Nanobody design against the nucleoid-associated protein GbCGDNIH1_0260

The target is the nucleoid-associated protein GbCGDNIH1_0260 (possibly one domain of it), and the binder is a nanobody. Residues in both are numbered sequentially along the chains shown.

Target sequence: MKNLAGLMKQASQMQAKMGEMQAKLETVEAEGSAGAGMVTVTLNGKGDLRRLHIDPKLADPAETEMLEDLIVAAHNDAKKKIETMAAEEMQKVTGGLNLPAGMKLPF

Starting nanobody: QVQLVESGGGLVQAGGSLRLSCAASGFTLSDYWVYWYRQAPGKEREWVAAISKSGSRTEYADSVKGRFTISRDNAKNTVYLQMNSLKPEDTAVYYCYVVKGTDYWGQGTQVTVSA

Every structure and binding outcome on this page is computed; none has been measured in a laboratory.

Trial 1 makes Tyr97Thr and Thr102Val in the starting nanobody, which is the current lead. The double mutant should bind the target less avidly than the current lead. In the lead, Tyr97 in CDR3 lies against the target's Gly35 and Leu70, and its side chain hydrogen-bonds to the backbone of Gly35. Thr102, also in CDR3, only grazes the target's Ala73. The mutant has no reliable modelled pose, so its new contacts can't be read. Thr is too small to replace the aromatic contact, which may cost binding when nothing else makes up for it. The starting nanobody stays the lead.

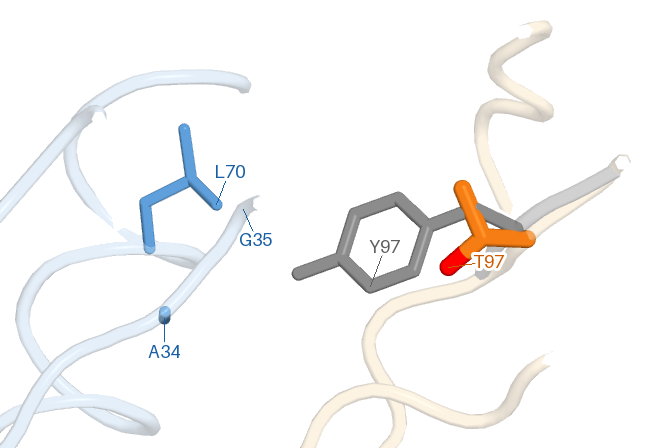
Tyr97Thr laid onto the earlier design's pose, with the old side chain in gray, the new one in orange and the target's Ala34, Gly35 and Leu70 in blue. Dashes in these pictures mark polar contacts in a single prediction; the description keeps to bonds found in a majority of the models.

Trial 2 combines Thr102Ser and Asp103Glu, again in the starting nanobody. I'd call the pair a predicted winner for binding the target, better than the current lead. Both sites are in CDR3. Asp103 packs against the target's Ala34 and its side chain hydrogen-bonds to the backbone of Gly35; Glu103, longer but with the same charge, does the same. Ser102 stays at the edge, near the target's Ala73 and now Lys80. The contacts hardly change, so they don't explain the gain. Both substitutions are carried forward.

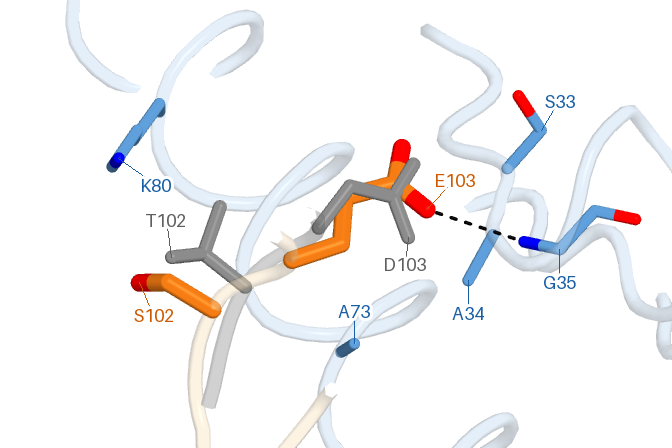
Asp103Glu and Thr102Ser beside the target's Ser33, Ala34, Gly35, Ala73 and Lys80.

Trial 3 adds Arg57Phe, Tyr97Lys and Ser102Leu. The binder bearing all three is predicted to engage the target far less tightly than the current lead does. Before the change, Arg57 in CDR2 rests on the target's Ala62, Tyr97 holds Gly35 and Leu70, and Ser102 sits at the margin. Afterwards the model settles on no dependable pose. Phe57 gives up a positive charge in an acidic neighborhood that includes the target's Glu63 and Glu65, which may contribute, but the three substitutions can't be separated. The lead is unchanged.

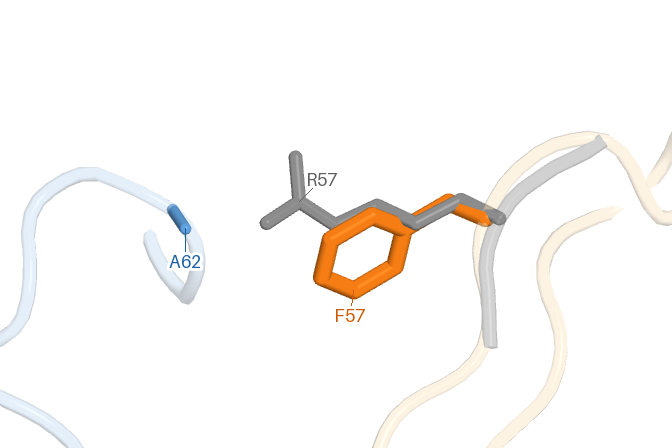
Arg57Phe laid onto the earlier design's pose, next to the target's Ala62.

Trial 4 makes Asp31Ser and Trp33Leu, both in CDR1. With them, the binder likely ranks above the current lead. Asp31 has no steady contact with the target, and neither does Ser31. Trp33 hydrogen-bonds to the target's Glu65 and packs on Glu65 and Met66; Leu33 keeps only the packing on Glu65. Elsewhere, the binder's Tyr35 gains a hydrogen bond to Asp69, and its Val99 now packs on Ala73. The smaller Leu may leave its neighbors room to settle, though the gain can't be credited to either substitution alone. Both are carried forward.

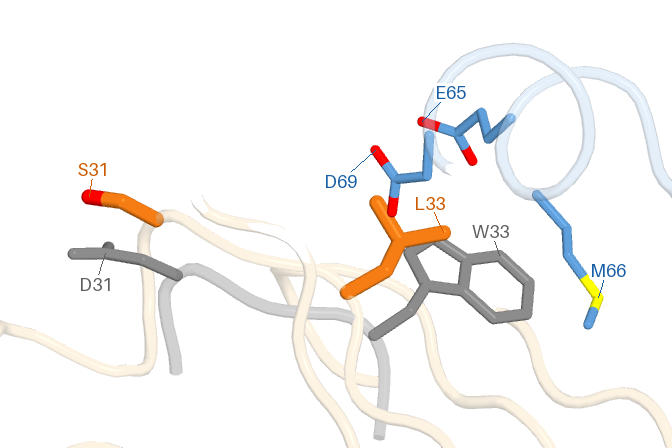
Trp33Leu and Asp31Ser near the target's Glu65, Met66 and Asp69.

Trial 5 brings in Leu33Ile, Tyr35Trp and Tyr97Asp. Let's talk about this trio: it is predicted to hurt binding to the target badly compared with the current lead. Leu33 packs on the target's Glu65. Tyr35, in CDR1, packs on Met66 and hydrogen-bonds to Asp69, while Tyr97 holds Gly35 and Leu70. No pose of the triple mutant can be trusted, so the fate of these contacts is unknown. One possible reason is that Trp, bulkier than Tyr, doesn't fit well at position 35. The lead stays put.

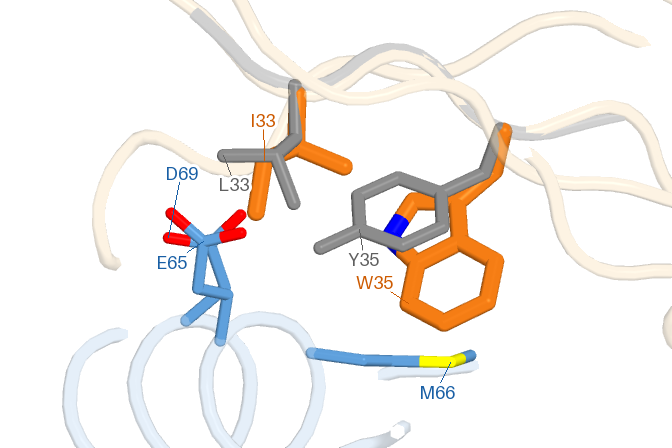
Tyr35Trp and Leu33Ile laid onto the earlier design's pose, with the target's Glu65, Met66 and Asp69.

Trial 6 combines Leu33Arg, Tyr97Asn and Ser102Phe. Taken on its own, this set appears, by prediction, to favor binding over the current lead. Arg33 packs on the target's Glu65, hydrogen-bonds through its side chain to that residue's backbone, and forms a salt bridge with Asp69. Phe102 packs on Asn76 and Lys80, where Ser102 only grazed Ala73. There are losses too: Asn97 makes no steady contact, and the binder's Tyr37 gives up its hydrogen bond to the backbone of Gly35 and its packing on Met38, which Trp47 now covers. A positive charge facing acidic residues is a plausible source of the gain, but the trial doesn't isolate it. All three substitutions are carried forward.

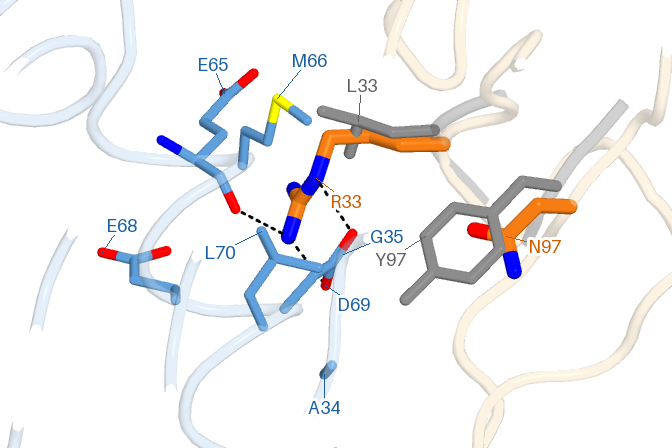
Leu33Arg and Tyr97Asn among the target's Ala34, Gly35, Glu65, Met66, Glu68, Asp69 and Leu70.

Trial 7 changes three CDR3 residues: Val99Ile, Gly101Phe and Glu103Trp. The triple mutant should bind the target far less avidly than the current lead. In the lead, Val99 packs on the target's Asp69 and Ala73, the backbone of Gly101 hydrogen-bonds to Asn76, and Glu103 holds Ala34 and the backbone of Gly35. The mutant yields no clear modelled pose. Trp103 is much larger than Glu and uncharged, so it is probably a poor stand-in, but any of the three could be at fault. The lead is kept.

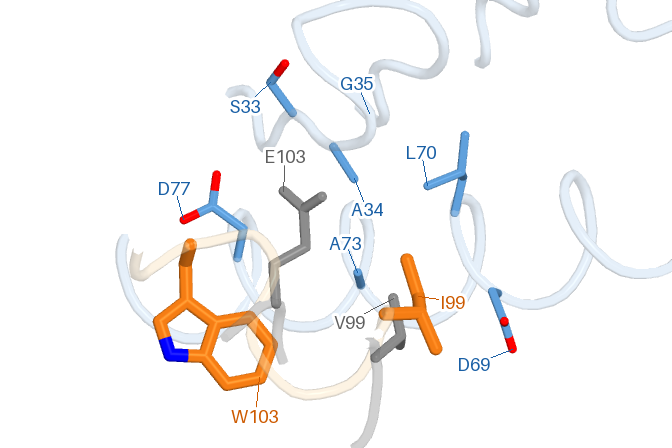
Glu103Trp and Val99Ile laid onto the earlier design's pose, with the target's Ser33, Ala34, Gly35, Asp69, Leu70, Ala73 and Asp77.

Trial 8 pairs Arg33Lys with Gly101His. I'd call the pair a clear loser for binding the target, predicted to fall far behind the current lead. Arg33 starts with its salt bridge to the target's Asp69 and its hold on Glu65, and Gly101 with its backbone hydrogen bond to Asn76. The modelling can't place the mutant with any certainty. Lys keeps the positive charge, so charge alone may not be enough at position 33; equally, His101 may be the problem. Nothing is carried forward.

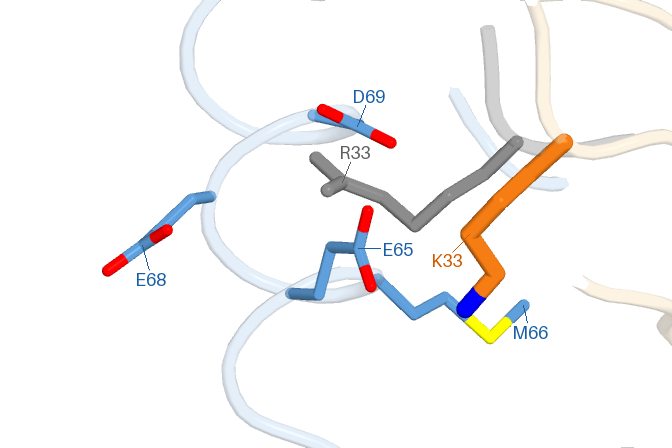
Arg33Lys near the target's Glu65, Met66, Glu68 and Asp69.

Trial 9 makes Tyr35Gly, Arg57Lys and Gly101Ser. The binder bearing these is predicted to engage the target far less tightly than the current lead does. In the lead, Tyr35 packs on the target's Met66 and Asp69 and hydrogen-bonds to Asp69, Arg57 forms a salt bridge with Glu65, and Gly101 makes its backbone bond to Asn76. The mutant's pose is too uncertain to interpret. Gly35 has no side chain to replace the Tyr, which likely matters, though the other two changes aren't ruled out. The lead holds.

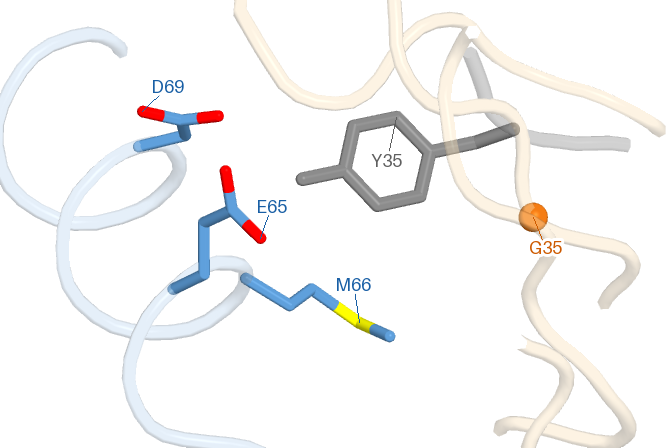
Tyr35Gly beside the target's Glu65, Met66 and Asp69.

Trial 10 tests Arg33Tyr, Ser52Asn and Gly101Glu. With them, the binder likely ranks far below the current lead. Tyr33 still packs on the target's Glu65 and hydrogen-bonds to it, but the salt bridge to Asp69 is gone, and Tyr35 loses its contacts with Asp69 as well. Arg57 switches its salt bridge from Glu65 to Glu63. At position 52 in CDR2, a marginal touch on Glu65 disappears, while Glu101 keeps the backbone hydrogen bond to Asn76. Losing the positive charge at position 33 is a likely factor, not a proven one. The lead is unchanged.

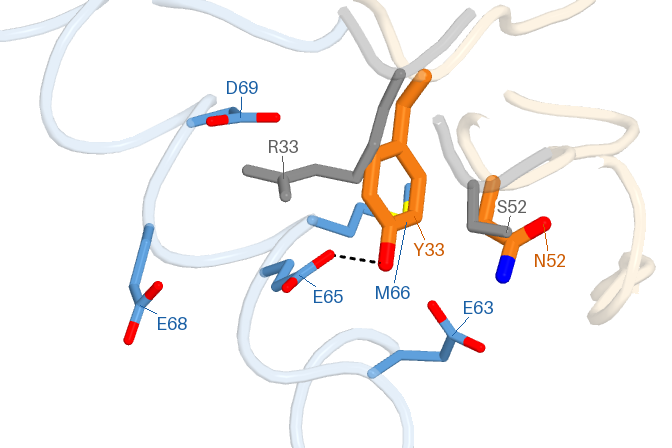
Arg33Tyr and Ser52Asn near the target's Glu63, Glu65, Met66, Glu68 and Asp69.

Trial 11 makes Tyr35Gln and Phe102Val. Let's talk about this pair: it is predicted to hurt binding to the target severely relative to the current lead. Gln35 only brushes the target's Met66 and no longer reaches Asp69. Val102 loses Asn76 and Lys80 and just grazes Ala73. Around them, Arg33 trades its Glu65 contacts for packing on Met66, Val99 leaves Ala73, and the binder's Glu59 packs on the like-charged Glu63. Both substitutions remove an aromatic ring, which may be the common cause. The lead stands.

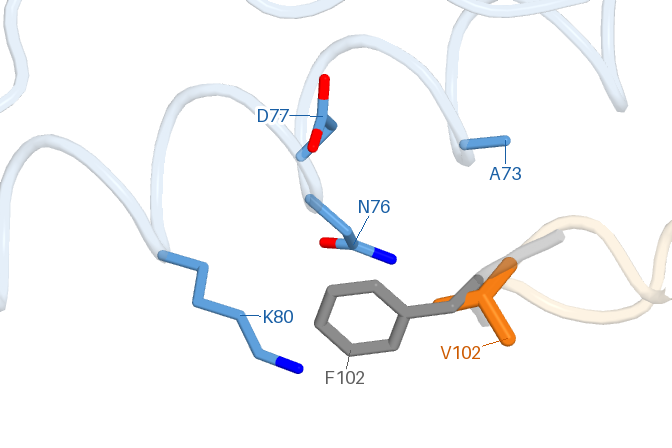
Phe102Val beside the target's Ala73, Asn76, Asp77 and Lys80.

Trial 12 makes Tyr35Asn and Phe102Trp. Taken on its own, this pair appears, by prediction, to disfavor binding strongly against the current lead. Trp102 keeps the packing on the target's Asn76 and Lys80 and adds Asp77. Asn35, however, barely reaches Met66 and loses Asp69. Arg33 gains a salt bridge with Glu65 as Arg57 loses its own, and Val99 drops Ala73. Since the aromatic contact at 102 survives, the small Asn at 35 is the likelier culprit, though this isn't isolated. The lead remains.

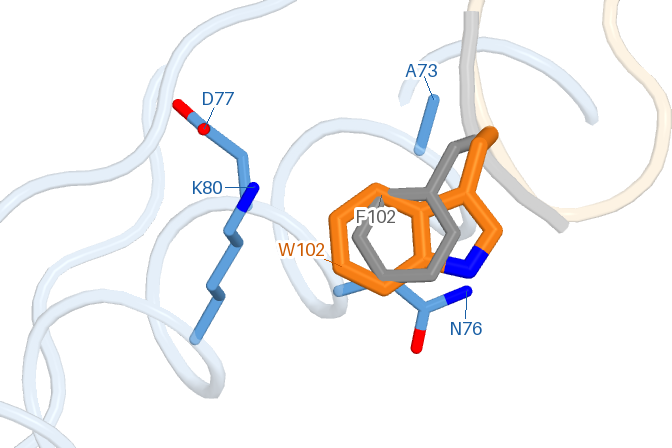
Phe102Trp beside the target's Ala73, Asn76, Asp77 and Lys80.

Trial 13 pairs Arg57His with Gly101Glu. The double mutant should bind the target less avidly than the current lead. His57 gives up the salt bridge with the target's Glu65 and makes only slight contact with Ala62, while the binder's Glu59 packs on Glu63. Glu101 again keeps the backbone hydrogen bond to Asn76. His is less reliably charged than Arg, so it is probably a weaker partner for an acidic residue; a cost from Glu101 can't be excluded. Neither is kept.

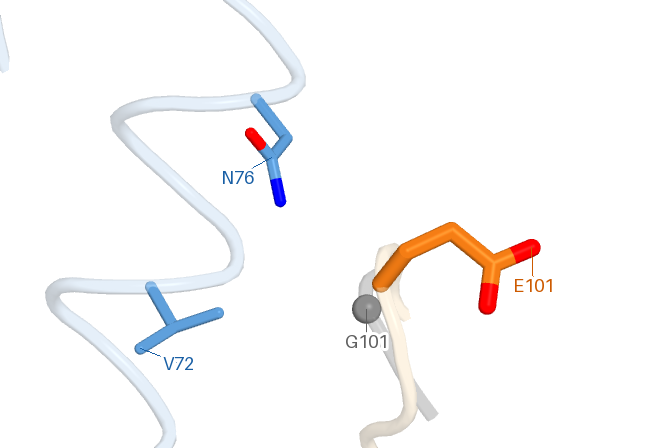
Gly101Glu near the target's Val72 and Asn76.

Trial 14 makes Tyr35Phe and Gly101Thr. I'd call the pair a heavy loser for binding the target, predicted far worse than the current lead. The contacts at stake are Tyr35's packing on the target's Met66 and Asp69, its hydrogen bond to Asp69, and the backbone bond from Gly101 to Asn76. No firm pose emerges for the mutant. Phe keeps the ring but lacks the hydroxyl, so it can't make the side-chain hydrogen bond, which may explain part of the loss; Thr101 may explain the rest. The lead is retained.

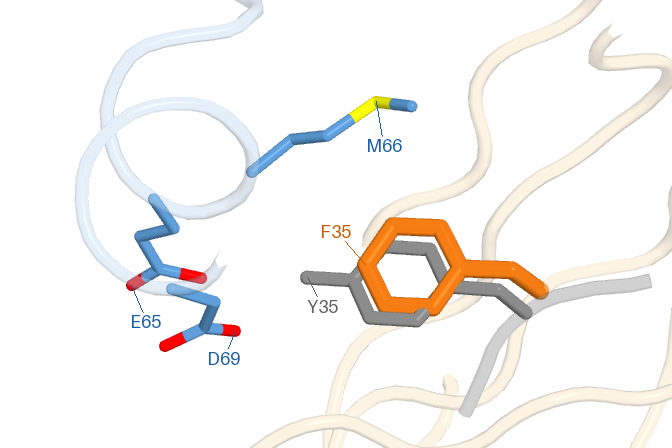
Tyr35Phe, from the pair with Gly101Thr, near the target's Glu65, Met66 and Asp69.

Trial 15 makes Tyr35Phe and Arg57Lys. The binder bearing both is predicted to engage the target far less tightly than the current lead does. Here the pose is readable: Phe35 still packs on the target's Met66 and Asp69 but without the hydrogen bond, and Lys57 swaps the salt bridge with Glu65 for a hydrogen bond to the backbone of Ala62. Two polar links to acidic residues vanish together, a reasonable explanation that doesn't say which counts more. The lead is unchanged.

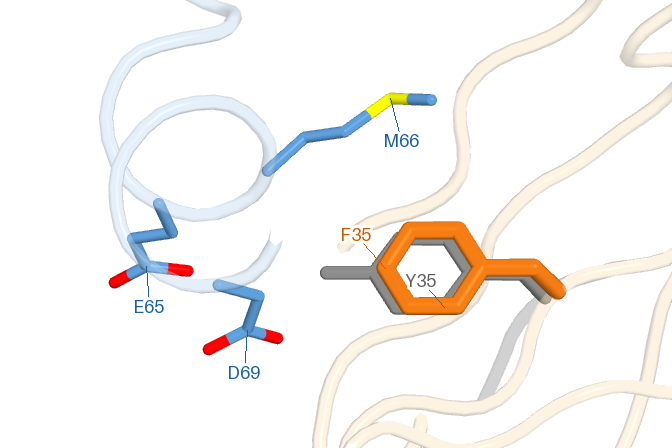
Tyr35Phe, from the pair with Arg57Lys, near the target's Glu65, Met66 and Asp69.

Trial 16 makes Arg33Ser and Gly101Ile. With them, the binder likely ranks far below the current lead. Ser33 hydrogen-bonds to the target's Glu65 through both backbone and side chain, but it is short and uncharged, so the salt bridge to Asp69 is lost. Ile101 has no steady contact, and the backbone bond to Asn76 is gone. The whole binder also sits differently, so the loss can't be pinned on one residue. Neither substitution is kept.

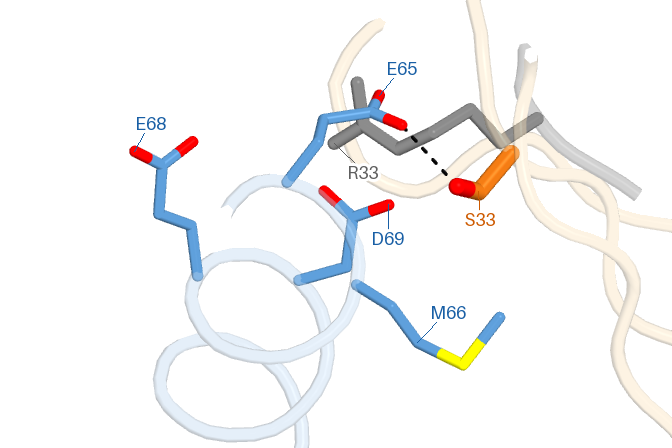
Arg33Ser near the target's Glu65, Met66, Glu68 and Asp69.

The overall best is therefore the design from trial 6, predicted to bind far better than the starting nanobody. It carries Asp31Ser, Trp33Arg, Tyr97Asn, Thr102Phe and Asp103Glu.

Final nanobody: QVQLVESGGGLVQAGGSLRLSCAASGFTLSSYRVYWYRQAPGKEREWVAAISKSGSRTEYADSVKGRFTISRDNAKNTVYLQMNSLKPEDTAVYYCNVVKGFEYWGQGTQVTVSA

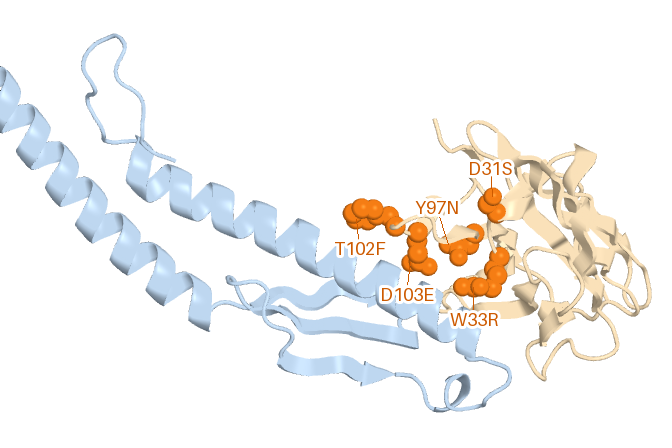
The whole final complex, with the target in pale blue, the binder in pale orange and the side chains that differ from the start as orange spheres.

What this target wants, as far as the predictions go, is a binder that meets its acidic helix with positive charge and well-placed polar groups. Position 35 gives the steadiest lesson: the predictions favor Tyr, which offers both a ring for Met66 and a hydroxyl for Asp69. Trp, Gly, Gln, Asn and Phe all appear in far weaker designs, though never alone. Position 33 favors Arg, facing Glu65 and Asp69; Leu served earlier, while Ile, Lys, Tyr and Ser all came in losing combinations. Position 57 also favors Arg, near Glu63 and Glu65, over Phe, His or even Lys.

In CDR3, keeping Gly101 is the safe choice, since every replacement tried sits in a losing set, even where Glu preserved the backbone bond to Asn76. Phe102 suits the patch formed by Asn76 and Lys80; Val loses it, and Trp keeps it but was tested only beside a change at 35. An acidic side chain at 103, preferably Glu, holds Ala34 and the backbone of Gly35. Position 97 is less clear: Thr, Lys and Asp fell in losing sets, yet Asn belongs to the best design without touching the target. The framework's Tyr37 and Trp47 complete the interface on Gly35, Ala36, Met38 and Met66, and were never varied. Avoid trading away the positive charges at 33 and 57, shrinking Tyr35, or adding side chains at 101.